# Side-chain requirements of a nanobody interface with TusB

The site considered here on TusB, a sulfurtransferase complex subunit from Sessilibacter corallicola, posed a problem of mixed chemistry. Aliphatic and aromatic side chains from its helices and strands lay beside carboxylates and hydroxyl groups, so a binder had to bury nonpolar surface while leaving polar groups solvated or hydrogen bonded. Mutants of a 122-residue nanobody were each compared with the template, meaning the best design up to that point. All structures and judgments of binding came from prediction, and none from experiment.

Target sequence: MILHIVSTSPFNSSHLVDCLNVITESDALLLIGDGVYGLTNAHLANIEDKSIKEVFAIKDDCLARALDTTPTPRVLSIDFHQMVEIVERYPLCQSWF

Starting nanobody: QVQLQESGGGLVQAGGSLRLSCAKSGRTYSIYSMGWFRQAPGKEREFVAAIQVITGATNYADSVKGRFTILRDKGMNTAYLQMNSLEPEDTAVYYCAALMVNYDTRPWELFWGQGTQVTVSS

Residues were numbered sequentially along each chain, without an antibody numbering scheme.

## The aromatic residues around target Ile32

The first mutant was Y32M+A50L. In the binder, Tyr32 of CDR1 lay against target Ile32 and hydrogen bonded to target Asp61, while Ala50 of CDR2 met target Phe80. The pair was predicted to weaken binding greatly. No reliable binding geometry emerged, so the cause could only be inferred: methionine lacks the tyrosine hydroxyl, and leucine may have crowded Phe80.

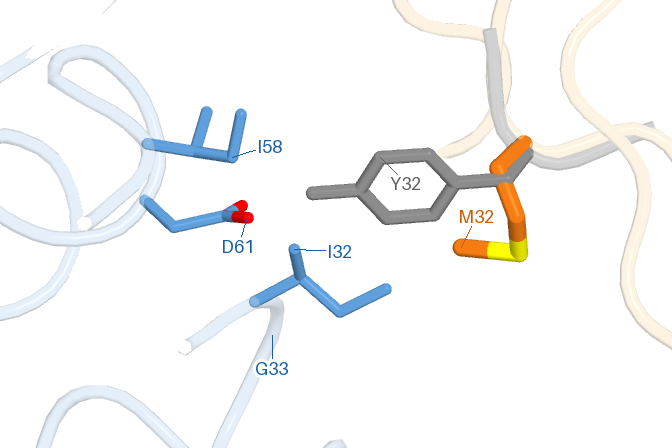
Y32M laid onto the template pose, with the old side chain gray, the new one orange, and target Ile32, Gly33, Ile58 and Asp61 blue. Dashes in these pictures mark polar contacts in a single prediction; the text follows the consensus of the predictions, so the two can differ.

Y32V+W108P replaced the same tyrosine along with Trp108 of CDR3, whose indole covered target Ile5 and Ile32. This mutant was expected to be a much weaker binder and could not be placed with confidence. Removing both rings probably uncovered the isoleucines, and proline may also have distorted the loop.

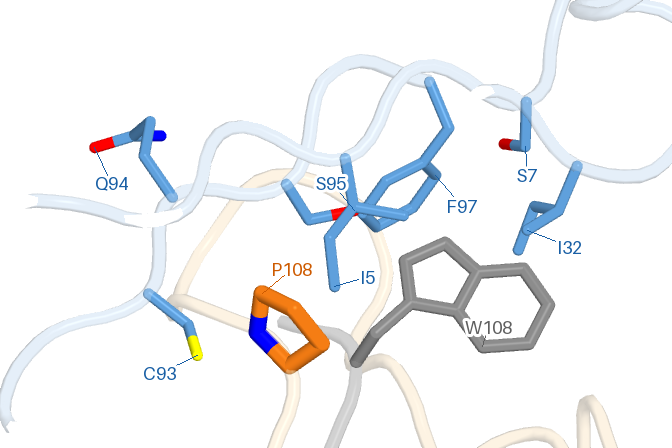
W108P among target Ile5, Ser7, Ile32, Ser95 and Phe97.

M34Y+W108Q changed that tryptophan together with Met34 of CDR1, which only grazed target Phe80. Predicted binding was reduced, and the binder's position became uncertain. Polar glutamine would be a poor partner for isoleucines, although its effect could not be separated from that of the added tyrosine.

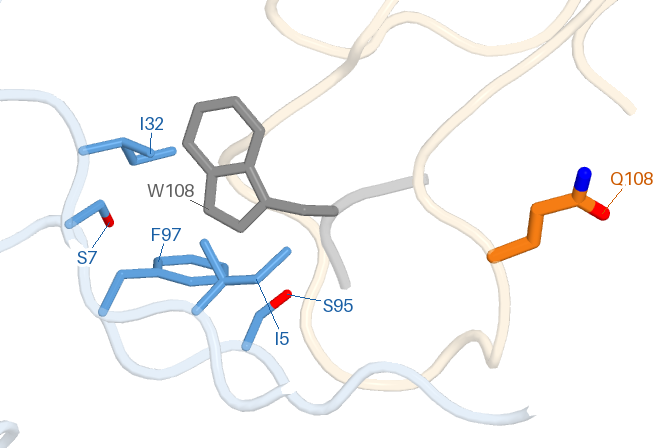
W108Q superimposed on the template pose, near target Ile5, Ser7 and Ile32.

## The surface facing target Phe80 and its helix

A97G+L110P altered CDR3 at Ala97, on the fringe of target Phe80, and at Leu110, which rested on target Val84 and Val87. It was predicted to destabilize the complex severely. The model gave no dependable contacts, but flexible glycine and restrictive proline could each have disturbed the base of the loop.

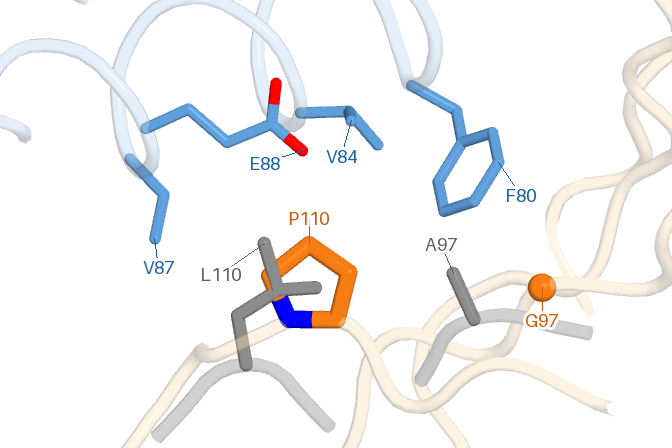
A97G+L110P with target Phe80, Val84, Val87 and Glu88.

The single change A98F enlarged a CDR3 residue that had only marginal contact with target Phe80. It was computed to be unfavorable, and no convincing complex formed. Since the alanine contributed so little directly, the ring may have disrupted packing within the nanobody itself.

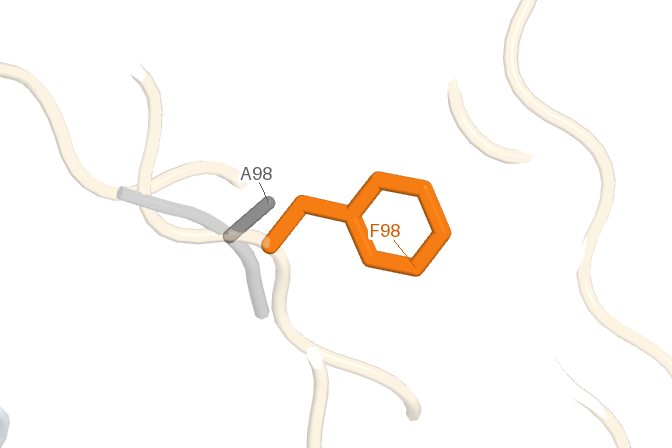
A98F, with no target residue near enough to be drawn.

G35E+L99I involved Gly35 of CDR1, which brushed target Phe80, and Leu99 of CDR3, which contacted target Met83. The mutant was expected to be a weaker binder, with an unresolved orientation. A carboxylate beside a phenyl ring would be costly to bury, and the β-branch of isoleucine may have fitted poorly.

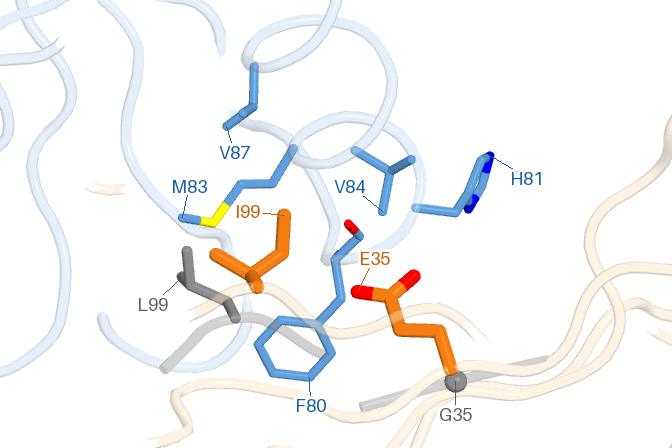
G35E+L99I beside target Phe80, His81, Met83, Val84 and Val87.

M34Q+L99R+L110T exchanged the binder's peripheral Met34 and the leucines that met target Met83, Val84 and Val87. Predicted binding was sharply reduced, and no trustworthy arrangement remained. Every change added polarity, which plausibly suited neither this nonpolar helix face nor the nanobody's own packing.

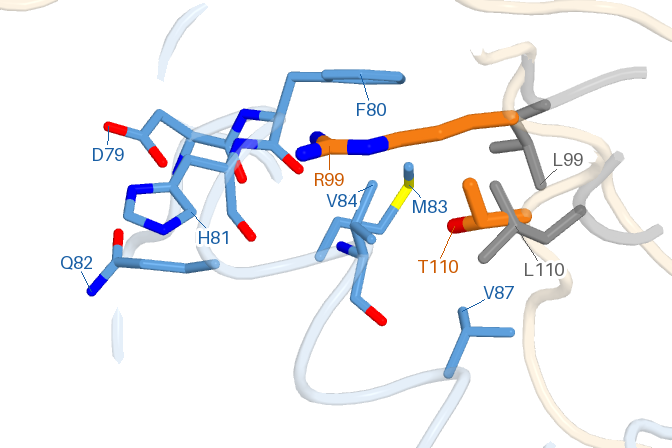
L99R+L110T overlaid on the template pose, along target Phe80, Met83, Val84 and Val87.

Y32V+G35Y+W108Y changed both binder rings that touched target Ile32, as well as the glycine near target Phe80. The combination was computed to be highly unfavorable. With no credible complex to inspect, loss of the bond to target Asp61 and crowding at binder position 35 were both possible causes, and the role of W108Y was left open.

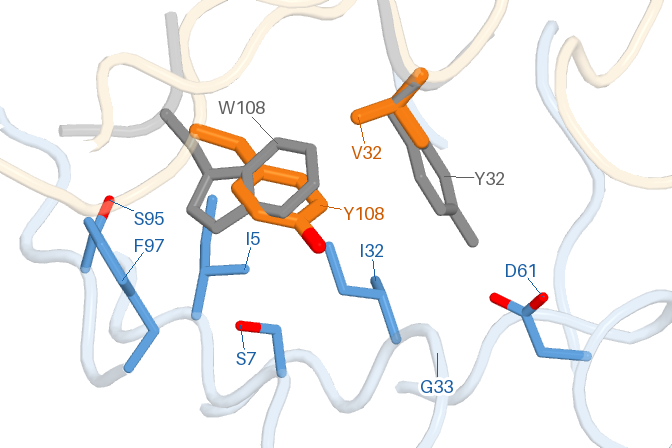
Y32V+W108Y laid onto the template pose, with target Ile5, Ser7, Ile32 and Asp61.

G35L+A57V enlarged the same glycine and Ala57 of CDR2, which sat against target Asp60. It was predicted to weaken binding markedly, leaving the placement in doubt. Either position may have lacked room for a branched side chain.

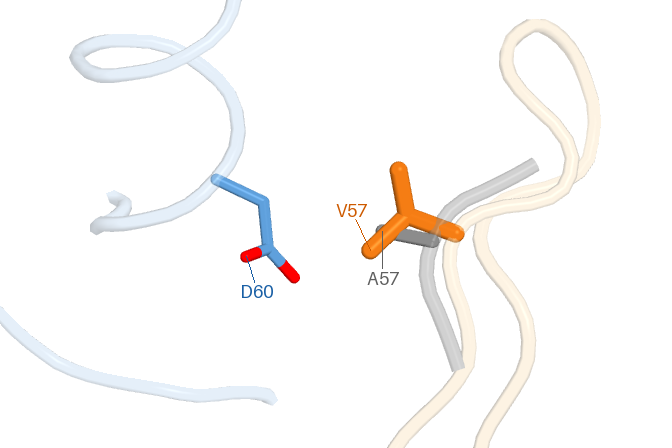
A57V superimposed on the template pose beside target Asp60.

In G35A+A98P, both original binder residues lay at the edge of target Phe80. This mutant was expected to be a far weaker binder, and its contacts could not be assigned. Proline removes a backbone amide hydrogen and may have deformed the start of CDR3, though even a methyl group at position 35 could have contributed.

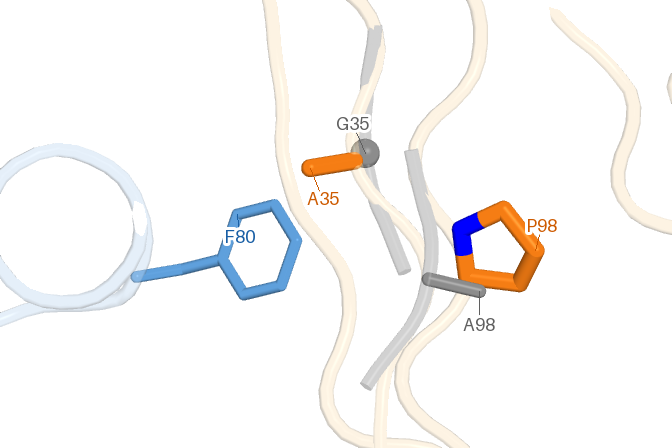
G35A+A98P overlaid on the template pose near target Phe80.

L110F alone replaced the binder leucine lying over target Val84 and Val87. The change was predicted to destabilize the complex, and the binding mode became unclear. Hydrophobicity was apparently insufficient here, perhaps because a broad, flat ring fitted the valines less well than leucine did.

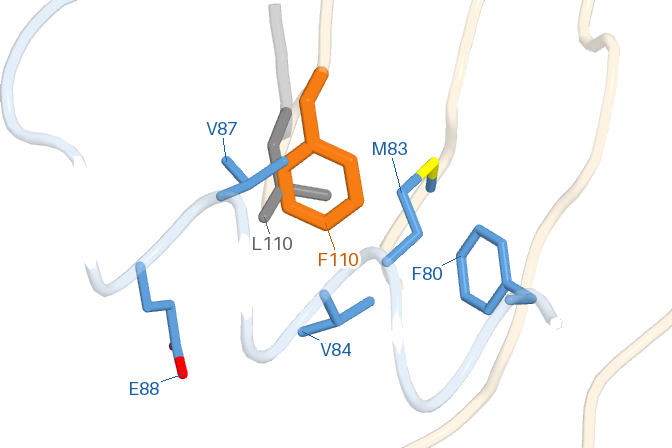
L110F facing target Phe80, Met83, Val84, Val87 and Glu88.

Y32G+G35Y+P107K changed the binder tyrosine bonded to target Asp61, the glycine near target Phe80, and Pro107 of CDR3, which skimmed target Ser95 and Phe97. Predicted binding was greatly reduced, without a well-defined complex. Removing a ring from an established contact and adding another where space may have been scarce offered a plausible explanation, but the lysine could not be excluded.

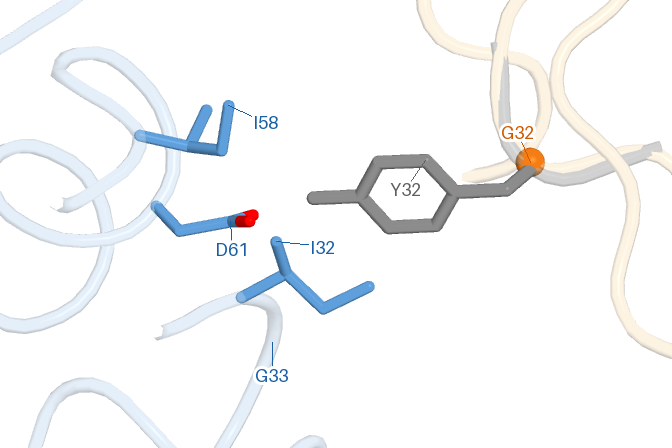
Y32G laid onto the template pose, with target Ile32, Gly33, Ile58 and Asp61.

L99M exchanged only the CDR3 leucine that touched target Met83. It was predicted to strengthen binding greatly, and this mutant became the template. Binder Met99 kept the contact with Met83, while elsewhere binder Tyr32 now also packed against target Asp61 and binder Trp108 gained a hydrogen bond to target Ser7. The local contact did not explain so large an effect. Possibly the flexible, unbranched methionine allowed the surrounding loops to settle more closely onto the target.

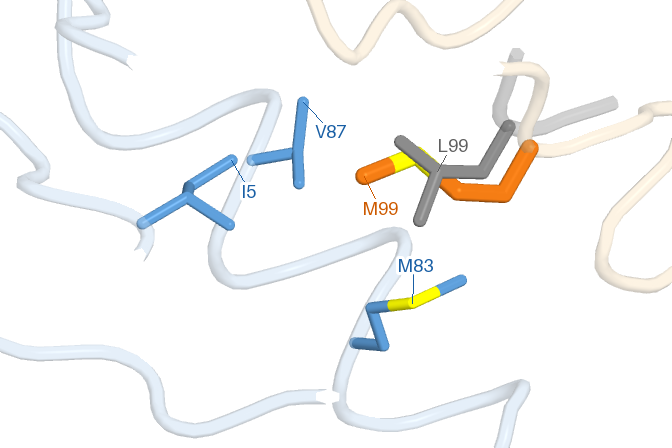
L99M with target Ile5, Met83 and Val87.

## CDR3 and the strand containing target Ser95

V101F+P107Q was made on the Met99 template. Binder Val101 had touched target Phe97 in the starting design but now had no persistent partner, and binder Pro107 made only glancing contact with target Ser95 and Phe97. Predicted binding was improved, and both changes were carried forward.

The new Phe101 lay against target Phe97, and Gln107 hydrogen bonded to target Ser95, including its backbone. Binder Leu110 also gained contact with target Glu88. A phenyl ring reaches farther than valine, and a glutamine amide offers hydrogen bonds that the proline ring cannot, so either change or both could have supplied the benefit.

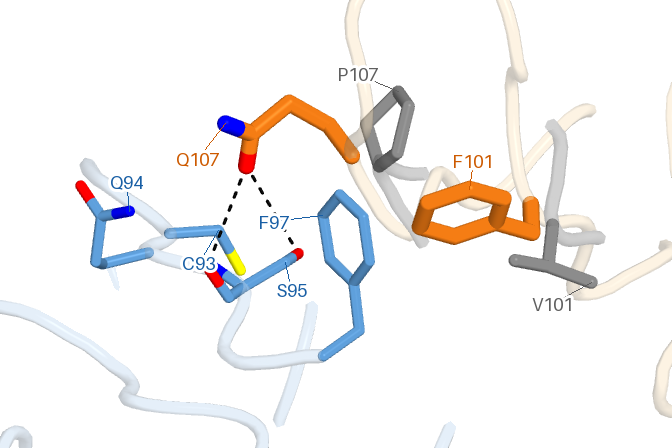
V101F+P107Q alongside target Cys93, Gln94, Ser95 and Phe97.

Q52M+Y103H+W108Y spanned CDR2 and CDR3. Binder Gln52 hydrogen bonded to target Asp61, whereas binder Tyr103 had no consistent target contact. Binder Trp108 covered target Ile5, Ser7 and Ile32, hydrogen bonded to Ser7, and used its backbone to bond to target Ser95. The mutant was expected to be a stronger binder and became the template.

Met52 now rested against target Asp60, and His103 remained without a regular partner. Tyr108 retained the packing and the backbone bond but lost the bond to Ser7, while binder Gln107 gained packing against Ser95. The lost hydrogen bonds thus seemed dispensable in this combination, perhaps being offset by a closer fit, although no single change could be credited. The tolerance of Tyr108 also suggested that Y32V or G35Y had been the main liability in Y32V+G35Y+W108Y, with the caveat that the templates differed.

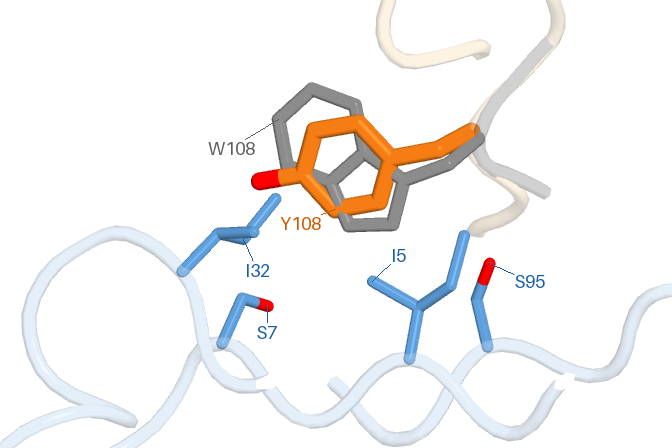
W108Y among target Ile5, Ser7, Ile32 and Ser95.

S33A+Q107E+Y108W changed Ser33 of CDR1, which touched target Phe80, the glutamine bonded to the backbone of target Ser95, and the tyrosine over target Ile5, Ser7 and Ile32. Predicted binding was essentially unchanged, and the template was retained.

Ala33 still met Phe80, Glu107 touched Ser95 without the hydrogen bond, and Trp108 restored the bond to Ser7. Binder Tyr32 traded target Ile32 for Ile58, and binder Ala57 lost contact with target Asp60. The glutamate carboxylate cannot donate a hydrogen bond, which may explain the loss at Ser95. Gains and losses may have cancelled, or each may have been small.

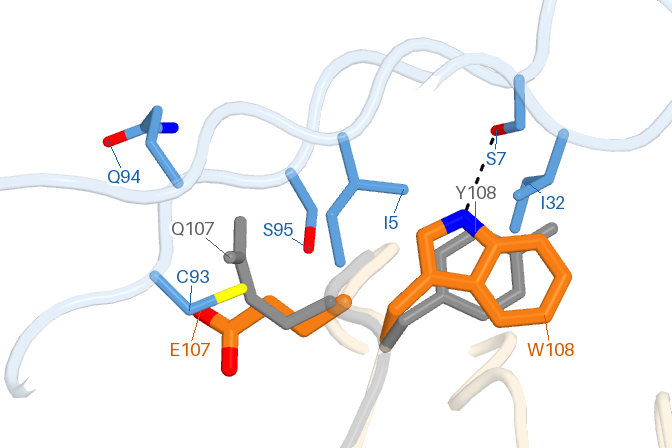
Q107E+Y108W with target Ile5, Ser7, Ile32 and Ser95.

## The interface as a whole

The best design was Q52M+L99M+V101F+Y103H+P107Q+W108Y, which was expected to be a much stronger binder than the starting nanobody.

Final sequence: QVQLQESGGGLVQAGGSLRLSCAKSGRTYSIYSMGWFRQAPGKEREFVAAIMVITGATNYADSVKGRFTILRDKGMNTAYLQMNSLEPEDTAVYYCAAMMFNHDTRQYELFWGQGTQVTVSS

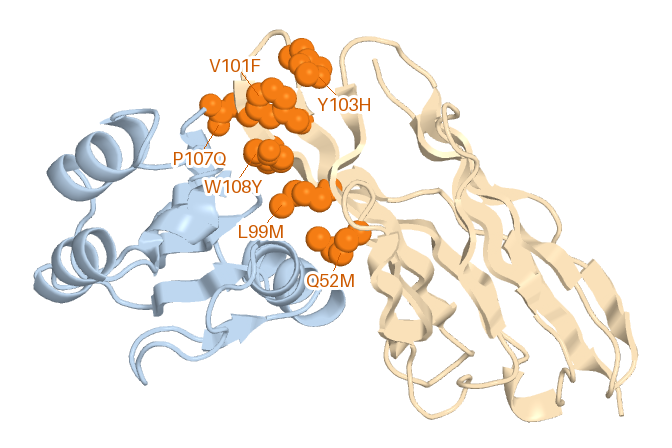
The whole final complex, with the target pale blue, the binder pale orange, and side chains that differ from the start as orange spheres.

Against the target helix, the predictions favored nonpolar side chains of particular shape: methionine at binder position 99 for target Met83, the only improvement traced to a single change, and leucine at 110 for target Val84 and Val87. The binder's framework supported these contacts but was never varied, with Phe37 and Phe47 around target His81, Trp112 on target Val84, and Arg45 in a salt bridge with target Glu88.

Around the target strands, the favored designs kept binder Tyr32 between target Ile32 and Asp61, and either tyrosine or tryptophan at 108 over target Ile5 and Ile32. Within combined changes, the predictions also favored a ring at 101 for target Phe97, an amide at 107 for target Ser95, and methionine at 52 beside target Asp60.

The predictions disfavored phenylalanine at binder positions 98 and 110. Less directly, since the evidence came from combined changes, they argued against replacing Tyr32, enlarging Gly35, removing the ring at 108, introducing proline at 98, 108 or 110, and placing polar side chains at 99 and 110.